Biochemist: The target is bacterial small ribosomal subunit protein bS20: MANIKSAIKRARQNTKRNALKSSQRATTRTAVKAVLNAVEENNKDSAKEALAKAEKTLDSMAGKKVITKNKASRTKSRLSKKVKALT

The starting nanobody, numbered sequentially along its chain, is: QVQLVESGGGLVQAGGSLRLSCAASGSIPRINAMGWYRQAPGKQREVVATSLDPDDTIYADSVKGRFTISRDNDKNTVDLQMNNLKPEDTADYYCRARRFRRSTPGGTYWGQGTQVTVSS

The predicted pose of the binder on its target:
Amino acid sequence: MANIKSAIKRARQNTKRNALKSSQRATTRTAVKAVLNAVEENNKDSAKEALAKAEKTLDSMAGKKVITKNKASRTKSRLSKKVKALT
Amino acid sequence: QVQLVESGGGLVQAGGSLRLSCAASGSIPRINAMGWYRQAPGKQREVVATSLDPDDTIYADSVKGRFTISRDNDKNTVDLQMNNLKPEDTADYYCRARRFRRSTPGGTYWGQGTQVTVSS
């Protein structure tokens, strides 16, 4: 039989965990967008700098299982291609 | 040589909608980015929305949720659906195309523009 106090505790922990994951996913999207904006501005130095930061963020979020390792790898590859095409 | 032709501009009341179209013609073996920029009188040209290959899209914060960019691969066109238009959206709208693997002074291509006026 479910304990009401345990159910309330689990619901509060789930809410806190979901808010953190949402914030971490937003951080990831922001880092990716910074690369894409720099690519659109045709600014190779800014794009390289943003790419380095995005790669660190993607690797960190993969380590925290906010995203999968495969998603992080595909995203880094896609962004790197765009930055290398700037010239 | 790439030629870009815009259409769909005009006068519309605030809250209204417009759909801009841009067709790319000529010898275009690969367009990596196609999108829309705008320039209001006395302001610098700014990005509105752009589609970056393979599947990335950028929107200006001011148009997020109101504007939608779409491409038609068969027609080599890019459209901008503009909903809930505001007077601050008044500008000349320019289609832009880029090839990432060919970077020259002419590696970016612009259309001649289409005027959008949003009355209050």

Structural biologist: All structures and effects here come from computational prediction, and none is measured in an assay.

Biochemist: What happens when the nanobody takes D56S in CDR2 and S103N in CDR3?

Structural biologist: The pair is predicted to be unfavorable. It removes a negative charge and enlarges a polar side chain, but neither this variant nor the start has a reliable placement on the target, so contacts cannot explain the result.

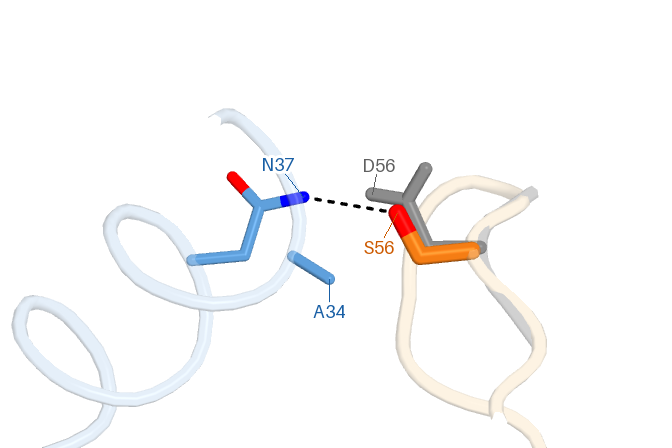
D56S near target A34 and N37, with the old binder overlaid on the new pose, the old side chain gray, the new one orange and target residues blue. These views use one predicted model apiece and draw its polar contacts as dashes; only those that persist from model to model count as bonds in the text.

Biochemist: And R102I, in CDR3?

Structural biologist: That variant is predicted to bind more weakly than the start. A long cationic side chain becomes a branched hydrophobic one, and the binding mode remains uncertain.

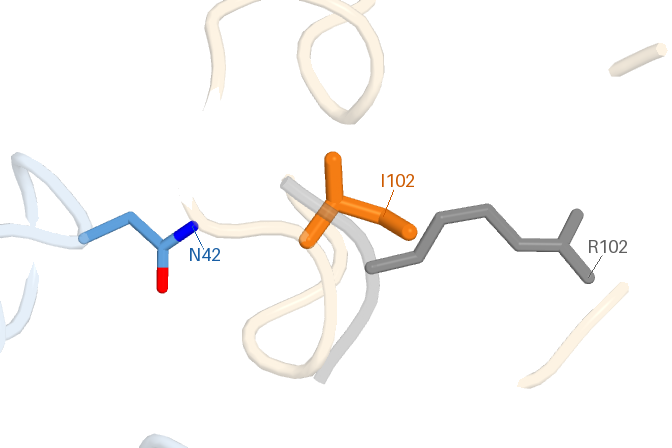
R102I and target N42, with the old binder overlaid on the new pose.

Biochemist: What about D56E?

Structural biologist: It is predicted to be harmful. Glutamate keeps the charge and adds one methylene, but there is no dependable pose to show why that matters.

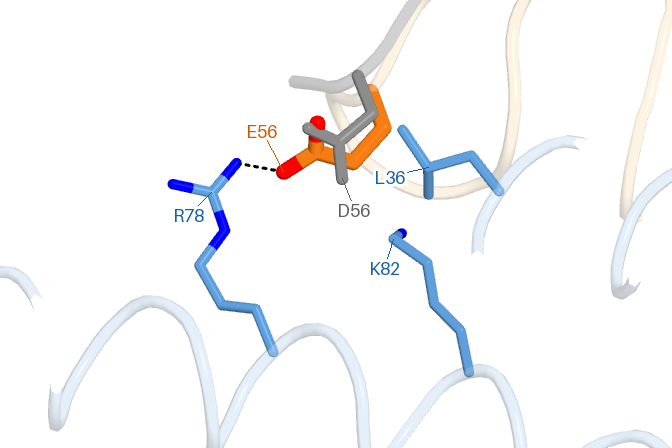
D56E with target L36, R78 and K82.

Biochemist: How does T50N, in CDR2, fare?

Structural biologist: It is computed to be unfavorable. An amide replaces threonine's hydroxyl and methyl groups, and the nanobody still finds no clear site.

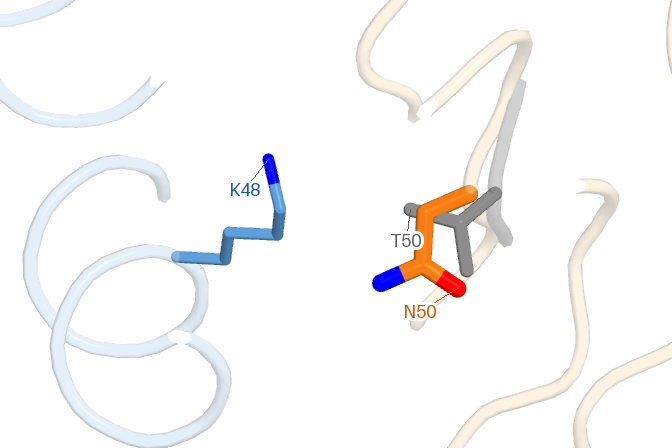
T50N and target K48, with the old binder overlaid on the new pose.

Biochemist: Suppose D56E comes with F100S in CDR3?

Structural biologist: Together they are predicted to weaken binding. D56E is unfavorable alone too, so the cost of losing the aromatic ring is unclear. The placement stays unresolved.

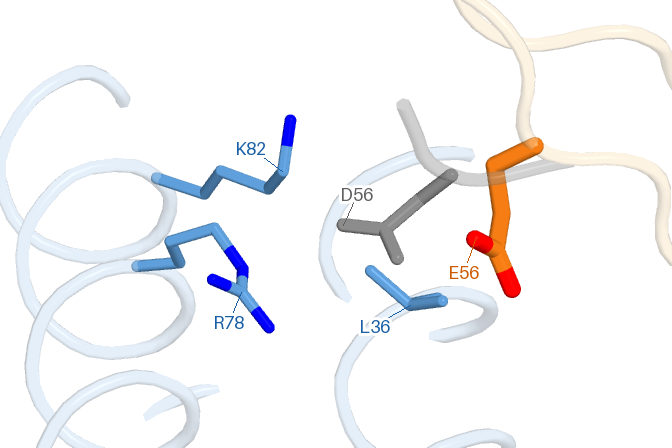
D56E, from the double substitution, with target L36, R78 and K82.

Biochemist: What does S103E do?

Structural biologist: It is predicted to be harmless, leaving things about level. The added CDR3 charge brings no defined interface, and the start remains the current lead.

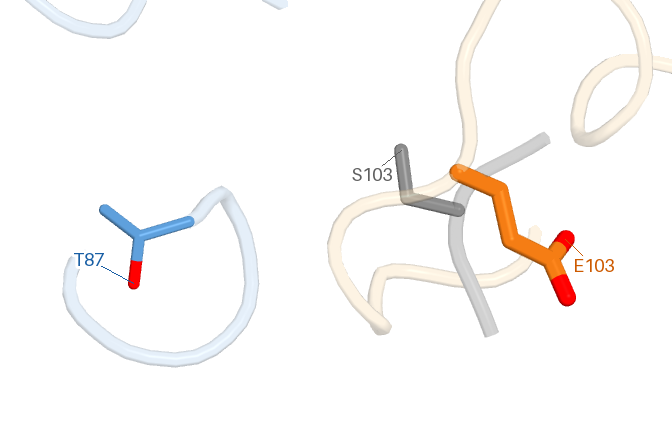
S103E with target T87.

Biochemist: And I58V in CDR2 with F100Y?

Structural biologist: This step is predicted to be damaging. One side chain loses a carbon and the other gains a hydroxyl, with no trustworthy contacts to tell their effects apart.

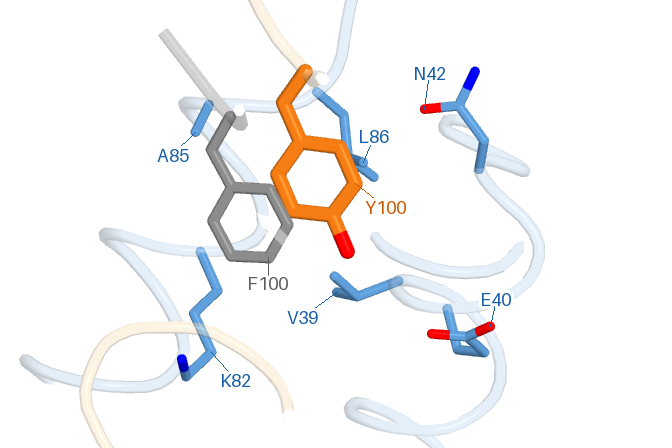
F100Y with target V39, E40, N42, K82, A85 and L86.

Biochemist: What about T50N together with D53Q, also in CDR2?

Structural biologist: Weaker binding is predicted, as for T50N alone. The pose is again uncertain, and the effect of neutralizing D53 cannot be separated out.

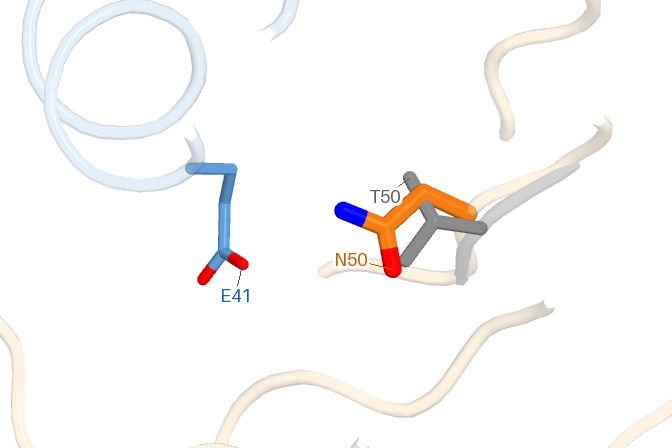
T50N and target E41, with the old binder overlaid on the new pose.

Biochemist: How about I58L with F100L?

Structural biologist: This variant is predicted to bind far more tightly, and it becomes the current lead. A defined pose appears, with the nanobody's L58 lying against K33, L36, N37 and E40 on a target helix. L100 only grazes the target's A85 and L86.

Leucine branches farther from the backbone than isoleucine, which may let it fit against L36 and the aliphatic stems of the polar residues around it. The contacts make position 58 the likelier contributor, but the substitutions arrive together, so neither can take the credit alone.

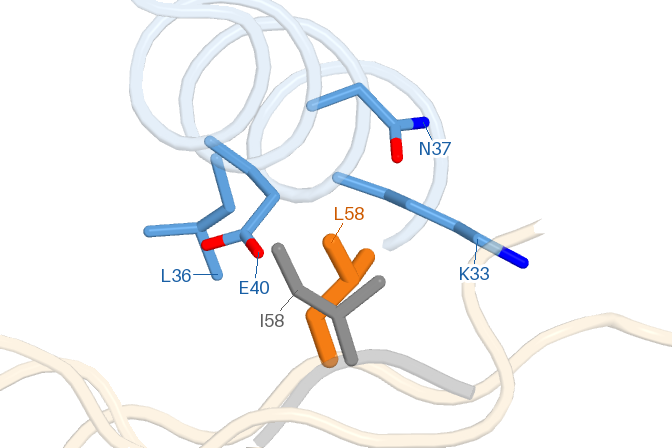
I58L with target K33, L36, N37 and E40.

Biochemist: On that lead, what does L58Q do?

Structural biologist: It is predicted to destabilize the complex greatly. The defined pose disappears, along with the leucine's packing on target K33, L36, N37 and E40. Glutamine is similar in size but polar, which suggests that this patch needs a hydrophobic partner despite its charged residues.

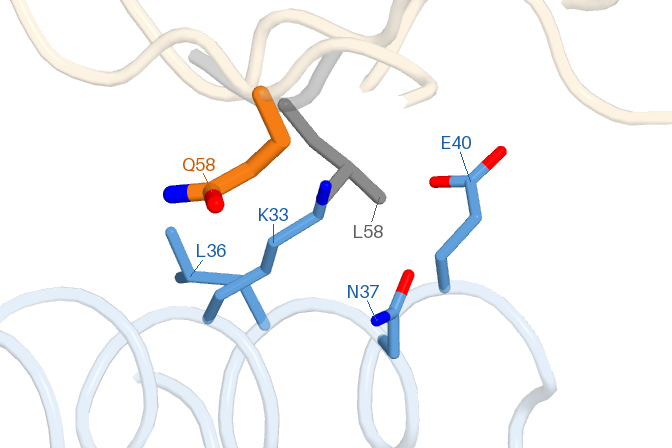
L58Q overlaid on the earlier design's pose, with target K33, L36, N37 and E40.

Biochemist: And L58K with R98L in CDR3?

Structural biologist: The pair is computed to be highly unfavorable, and no reliable pose survives. In the current lead, R98 hydrogen-bonds to the backbone of target V39 and E40, which a leucine side chain cannot do. Lysine also brings a charge to the patch L58 covers, near target K33. Either change could be responsible.

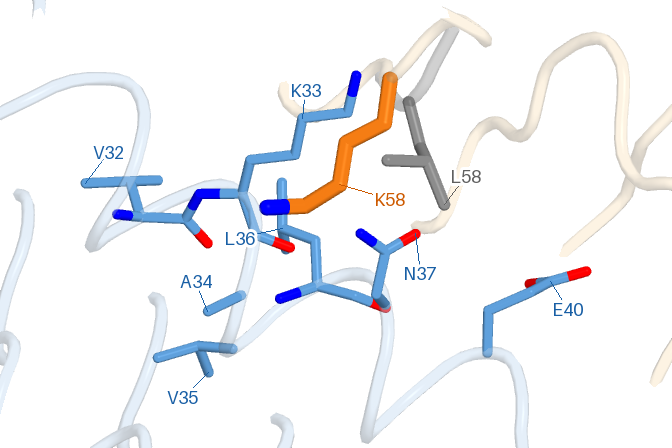
L58K overlaid on the earlier design's pose, with target residues V32 through N37 and E40.

Biochemist: What about R96E, in CDR3?

Structural biologist: Much weaker binding is predicted. The nanobody's R96 forms a salt bridge with target E40, whereas the variant has no settled placement. Reversing the charge probably turns that attraction into repulsion.

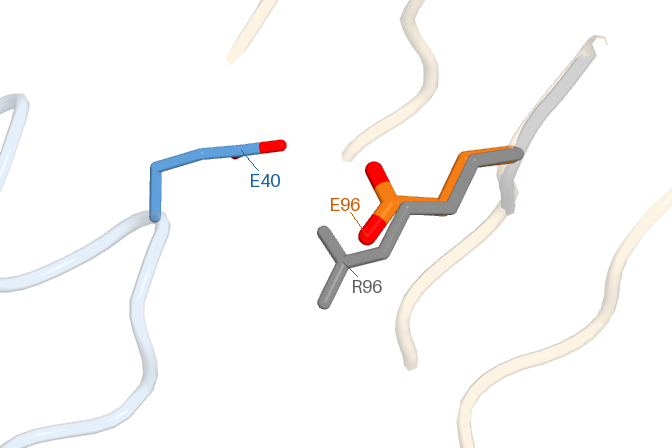
R96E overlaid on the earlier design's pose, with target E40.

Biochemist: How does L58I fare alongside R98L?

Structural biologist: That combination is predicted to be very damaging, and the pose is lost. Position 58 stays hydrophobic but returns to its starting shape, while R98 again gives up its hydrogen bonds to the target backbone. Without either substitution alone on this lead, the blame cannot be divided.

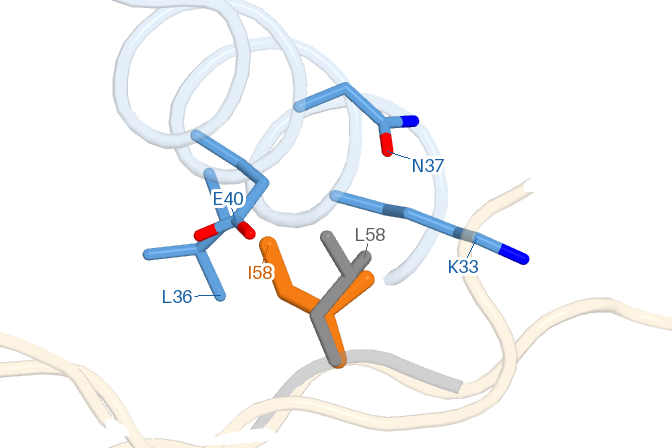
L58I overlaid on the earlier design's pose, with target K33, L36, N37 and E40.

Biochemist: And D56G with T57L, in CDR2?

Structural biologist: They are predicted to destabilize the complex severely, leaving no dependable pose. In the current lead, D56 rests against target L36, R78 and K82 and forms salt bridges with both basic residues, while T57 just brushes L36. Losing the aspartate looks the costlier change, though this step does not isolate it.

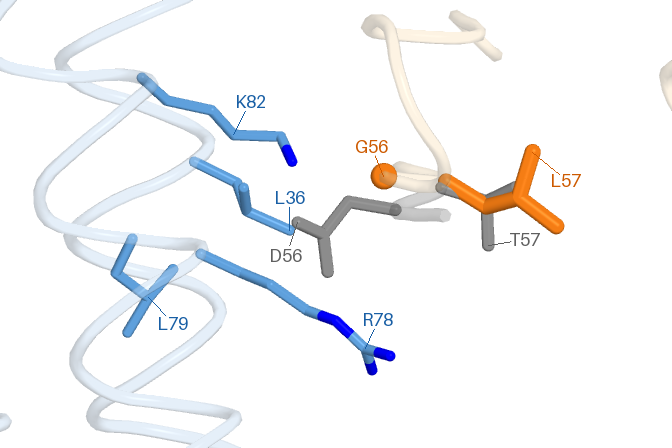
D56G and T57L with target L36, R78, L79 and K82.

Biochemist: What does L52F do, in the same loop?

Structural biologist: It is predicted to be advantageous and is carried forward. Leucine contacts target L36 and K82; phenylalanine keeps both and also reaches V39 and E40. The larger ring plausibly covers more of the hydrophobic surface between these helical segments.

Elsewhere, the nanobody's framework residue V47 now meets target E40, and its R102 meets A85, although its P54 loses a backbone hydrogen bond to K82.

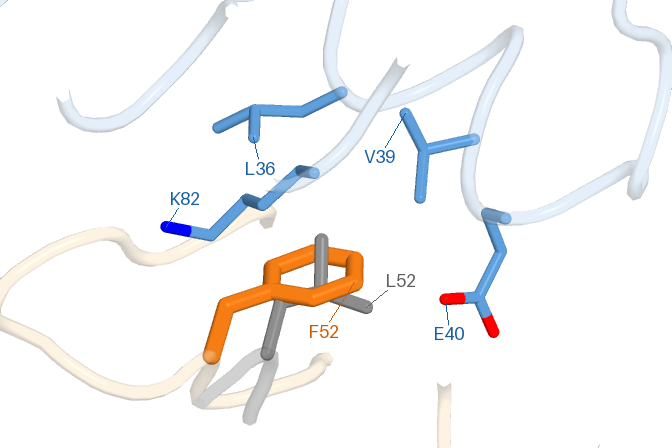
L52F with target L36, V39, E40 and K82.

Biochemist: What about T57I on top of that?

Structural biologist: Tighter binding is predicted, so this becomes the current lead. The contacts do not explain it: isoleucine, like threonine, only skims target L36, and the nanobody's R102 loses its contact with A85. An effect on the shape of CDR2 is possible, but that is conjecture.

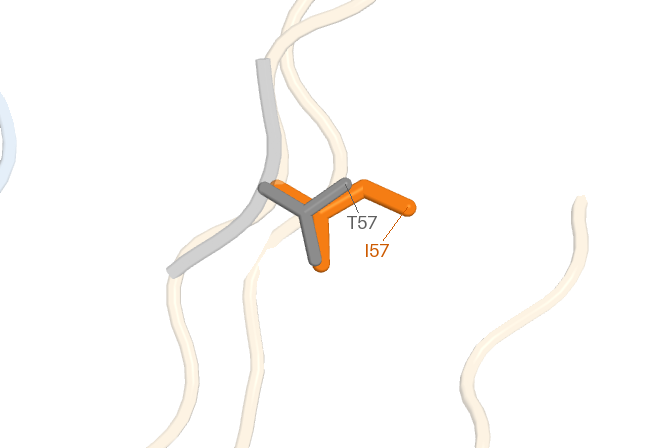
T57I, with no target residue close enough to be drawn.

Biochemist: And R96P?

Structural biologist: It is predicted to be very harmful. Here R96 makes both a salt bridge with target E40 and a hydrogen bond to its backbone, while proline holds no consistent contact. The nanobody's R98 picks up a salt bridge with E40, apparently without compensating.

The changes spread: L58 comes off target L36, and Y59 loses its backbone hydrogen bond to target K33. Binder K64 also moves away from the like-charged target R29. Proline may distort the base of CDR3 as well as removing the charge.

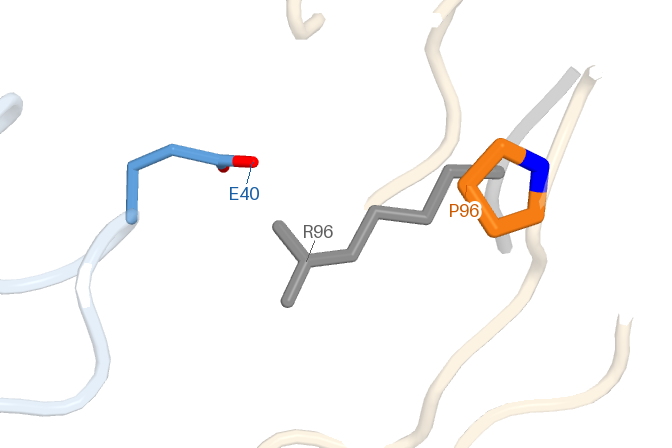
R96P with target E40.

Biochemist: What does D56G do by itself?

Structural biologist: The variant is predicted to bind much more weakly. Glycine gives up the packing and salt bridges with target R78 and K82, retaining only a faint touch on L36. The neighboring D55 takes over both salt bridges and adds a backbone hydrogen bond to K82, but F52 loses contact with target E40, and D53 loses its backbone hydrogen bond to K82.

A nearby negative charge therefore seems insufficient. D56 probably supplies packing and helps hold the loop in shape, which flexible glycine does poorly.

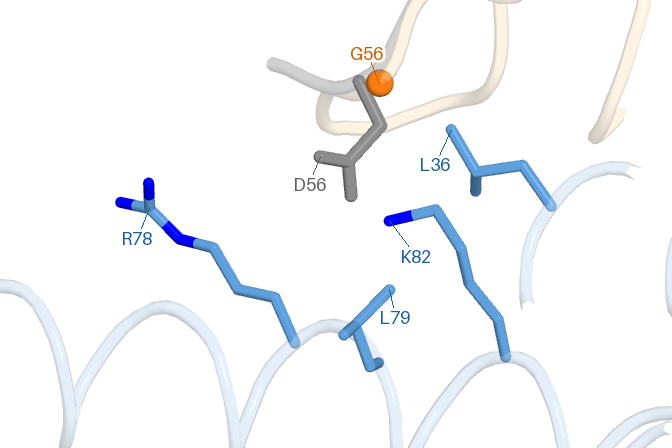
D56G with target L36, R78, L79 and K82.

Biochemist: How about R96K?

Structural biologist: It is predicted to be tolerated, with about the same result as the current lead, and is not carried forward. Lysine keeps the salt bridge with target E40 but drops the hydrogen bond to its backbone. Set beside glutamate and proline, this suggests that the positive charge matters more than the extra bond.

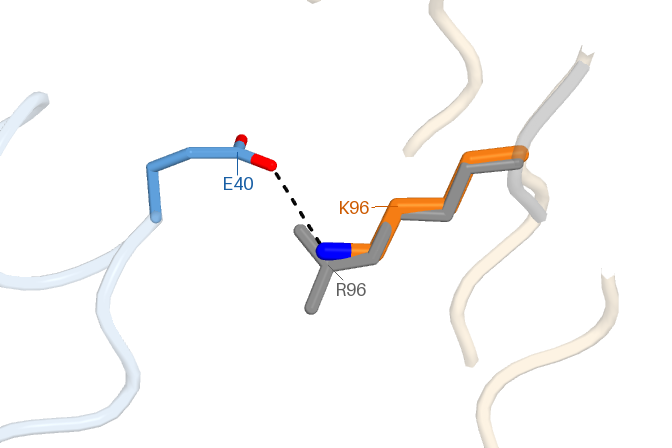
R96K with target E40.

Biochemist: Which design comes out best overall?

Structural biologist: The one carrying L52F, T57I, I58L and F100L. It is predicted to bind far more tightly than the start, though its modelled interface is only moderately certain.

Its sequence is: QVQLVESGGGLVQAGGSLRLSCAASGSIPRINAMGWYRQAPGKQREVVATSFDPDDILYADSVKGRFTISRDNDKNTVDLQMNNLKPEDTADYYCRARRLRRSTPGGTYWGQGTQVTVSS

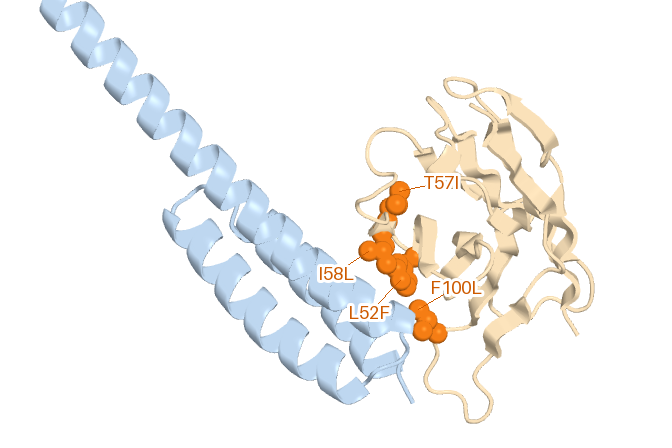
The final complex, with the target pale blue, the binder pale orange and side chains that differ from the start as orange spheres.

Biochemist: So what does this target want from a binder?

Structural biologist: The predictions favor hydrophobic packing around target L36, flanked by complementary charges. On the nanobody, that means leucine at 58 and phenylalanine at 52, aspartate at 56 facing target R78 and K82, and arginine or lysine at 96 facing target E40. Isoleucine is preferred to threonine at 57, for reasons the contacts leave open.

Other modelled contacts support this core, though their individual worth is unknown. Binder Y37 and T50 hydrogen-bond to target E40, D61 pairs with target K33, and R98 hydrogen-bonds to target N42 and the backbone of V39.

The predictions argue against a polar side chain at 58, glycine at 56, and an acid or proline at 96. Replacing R98 with leucine also looks risky, although it appears only alongside substitutions at 58.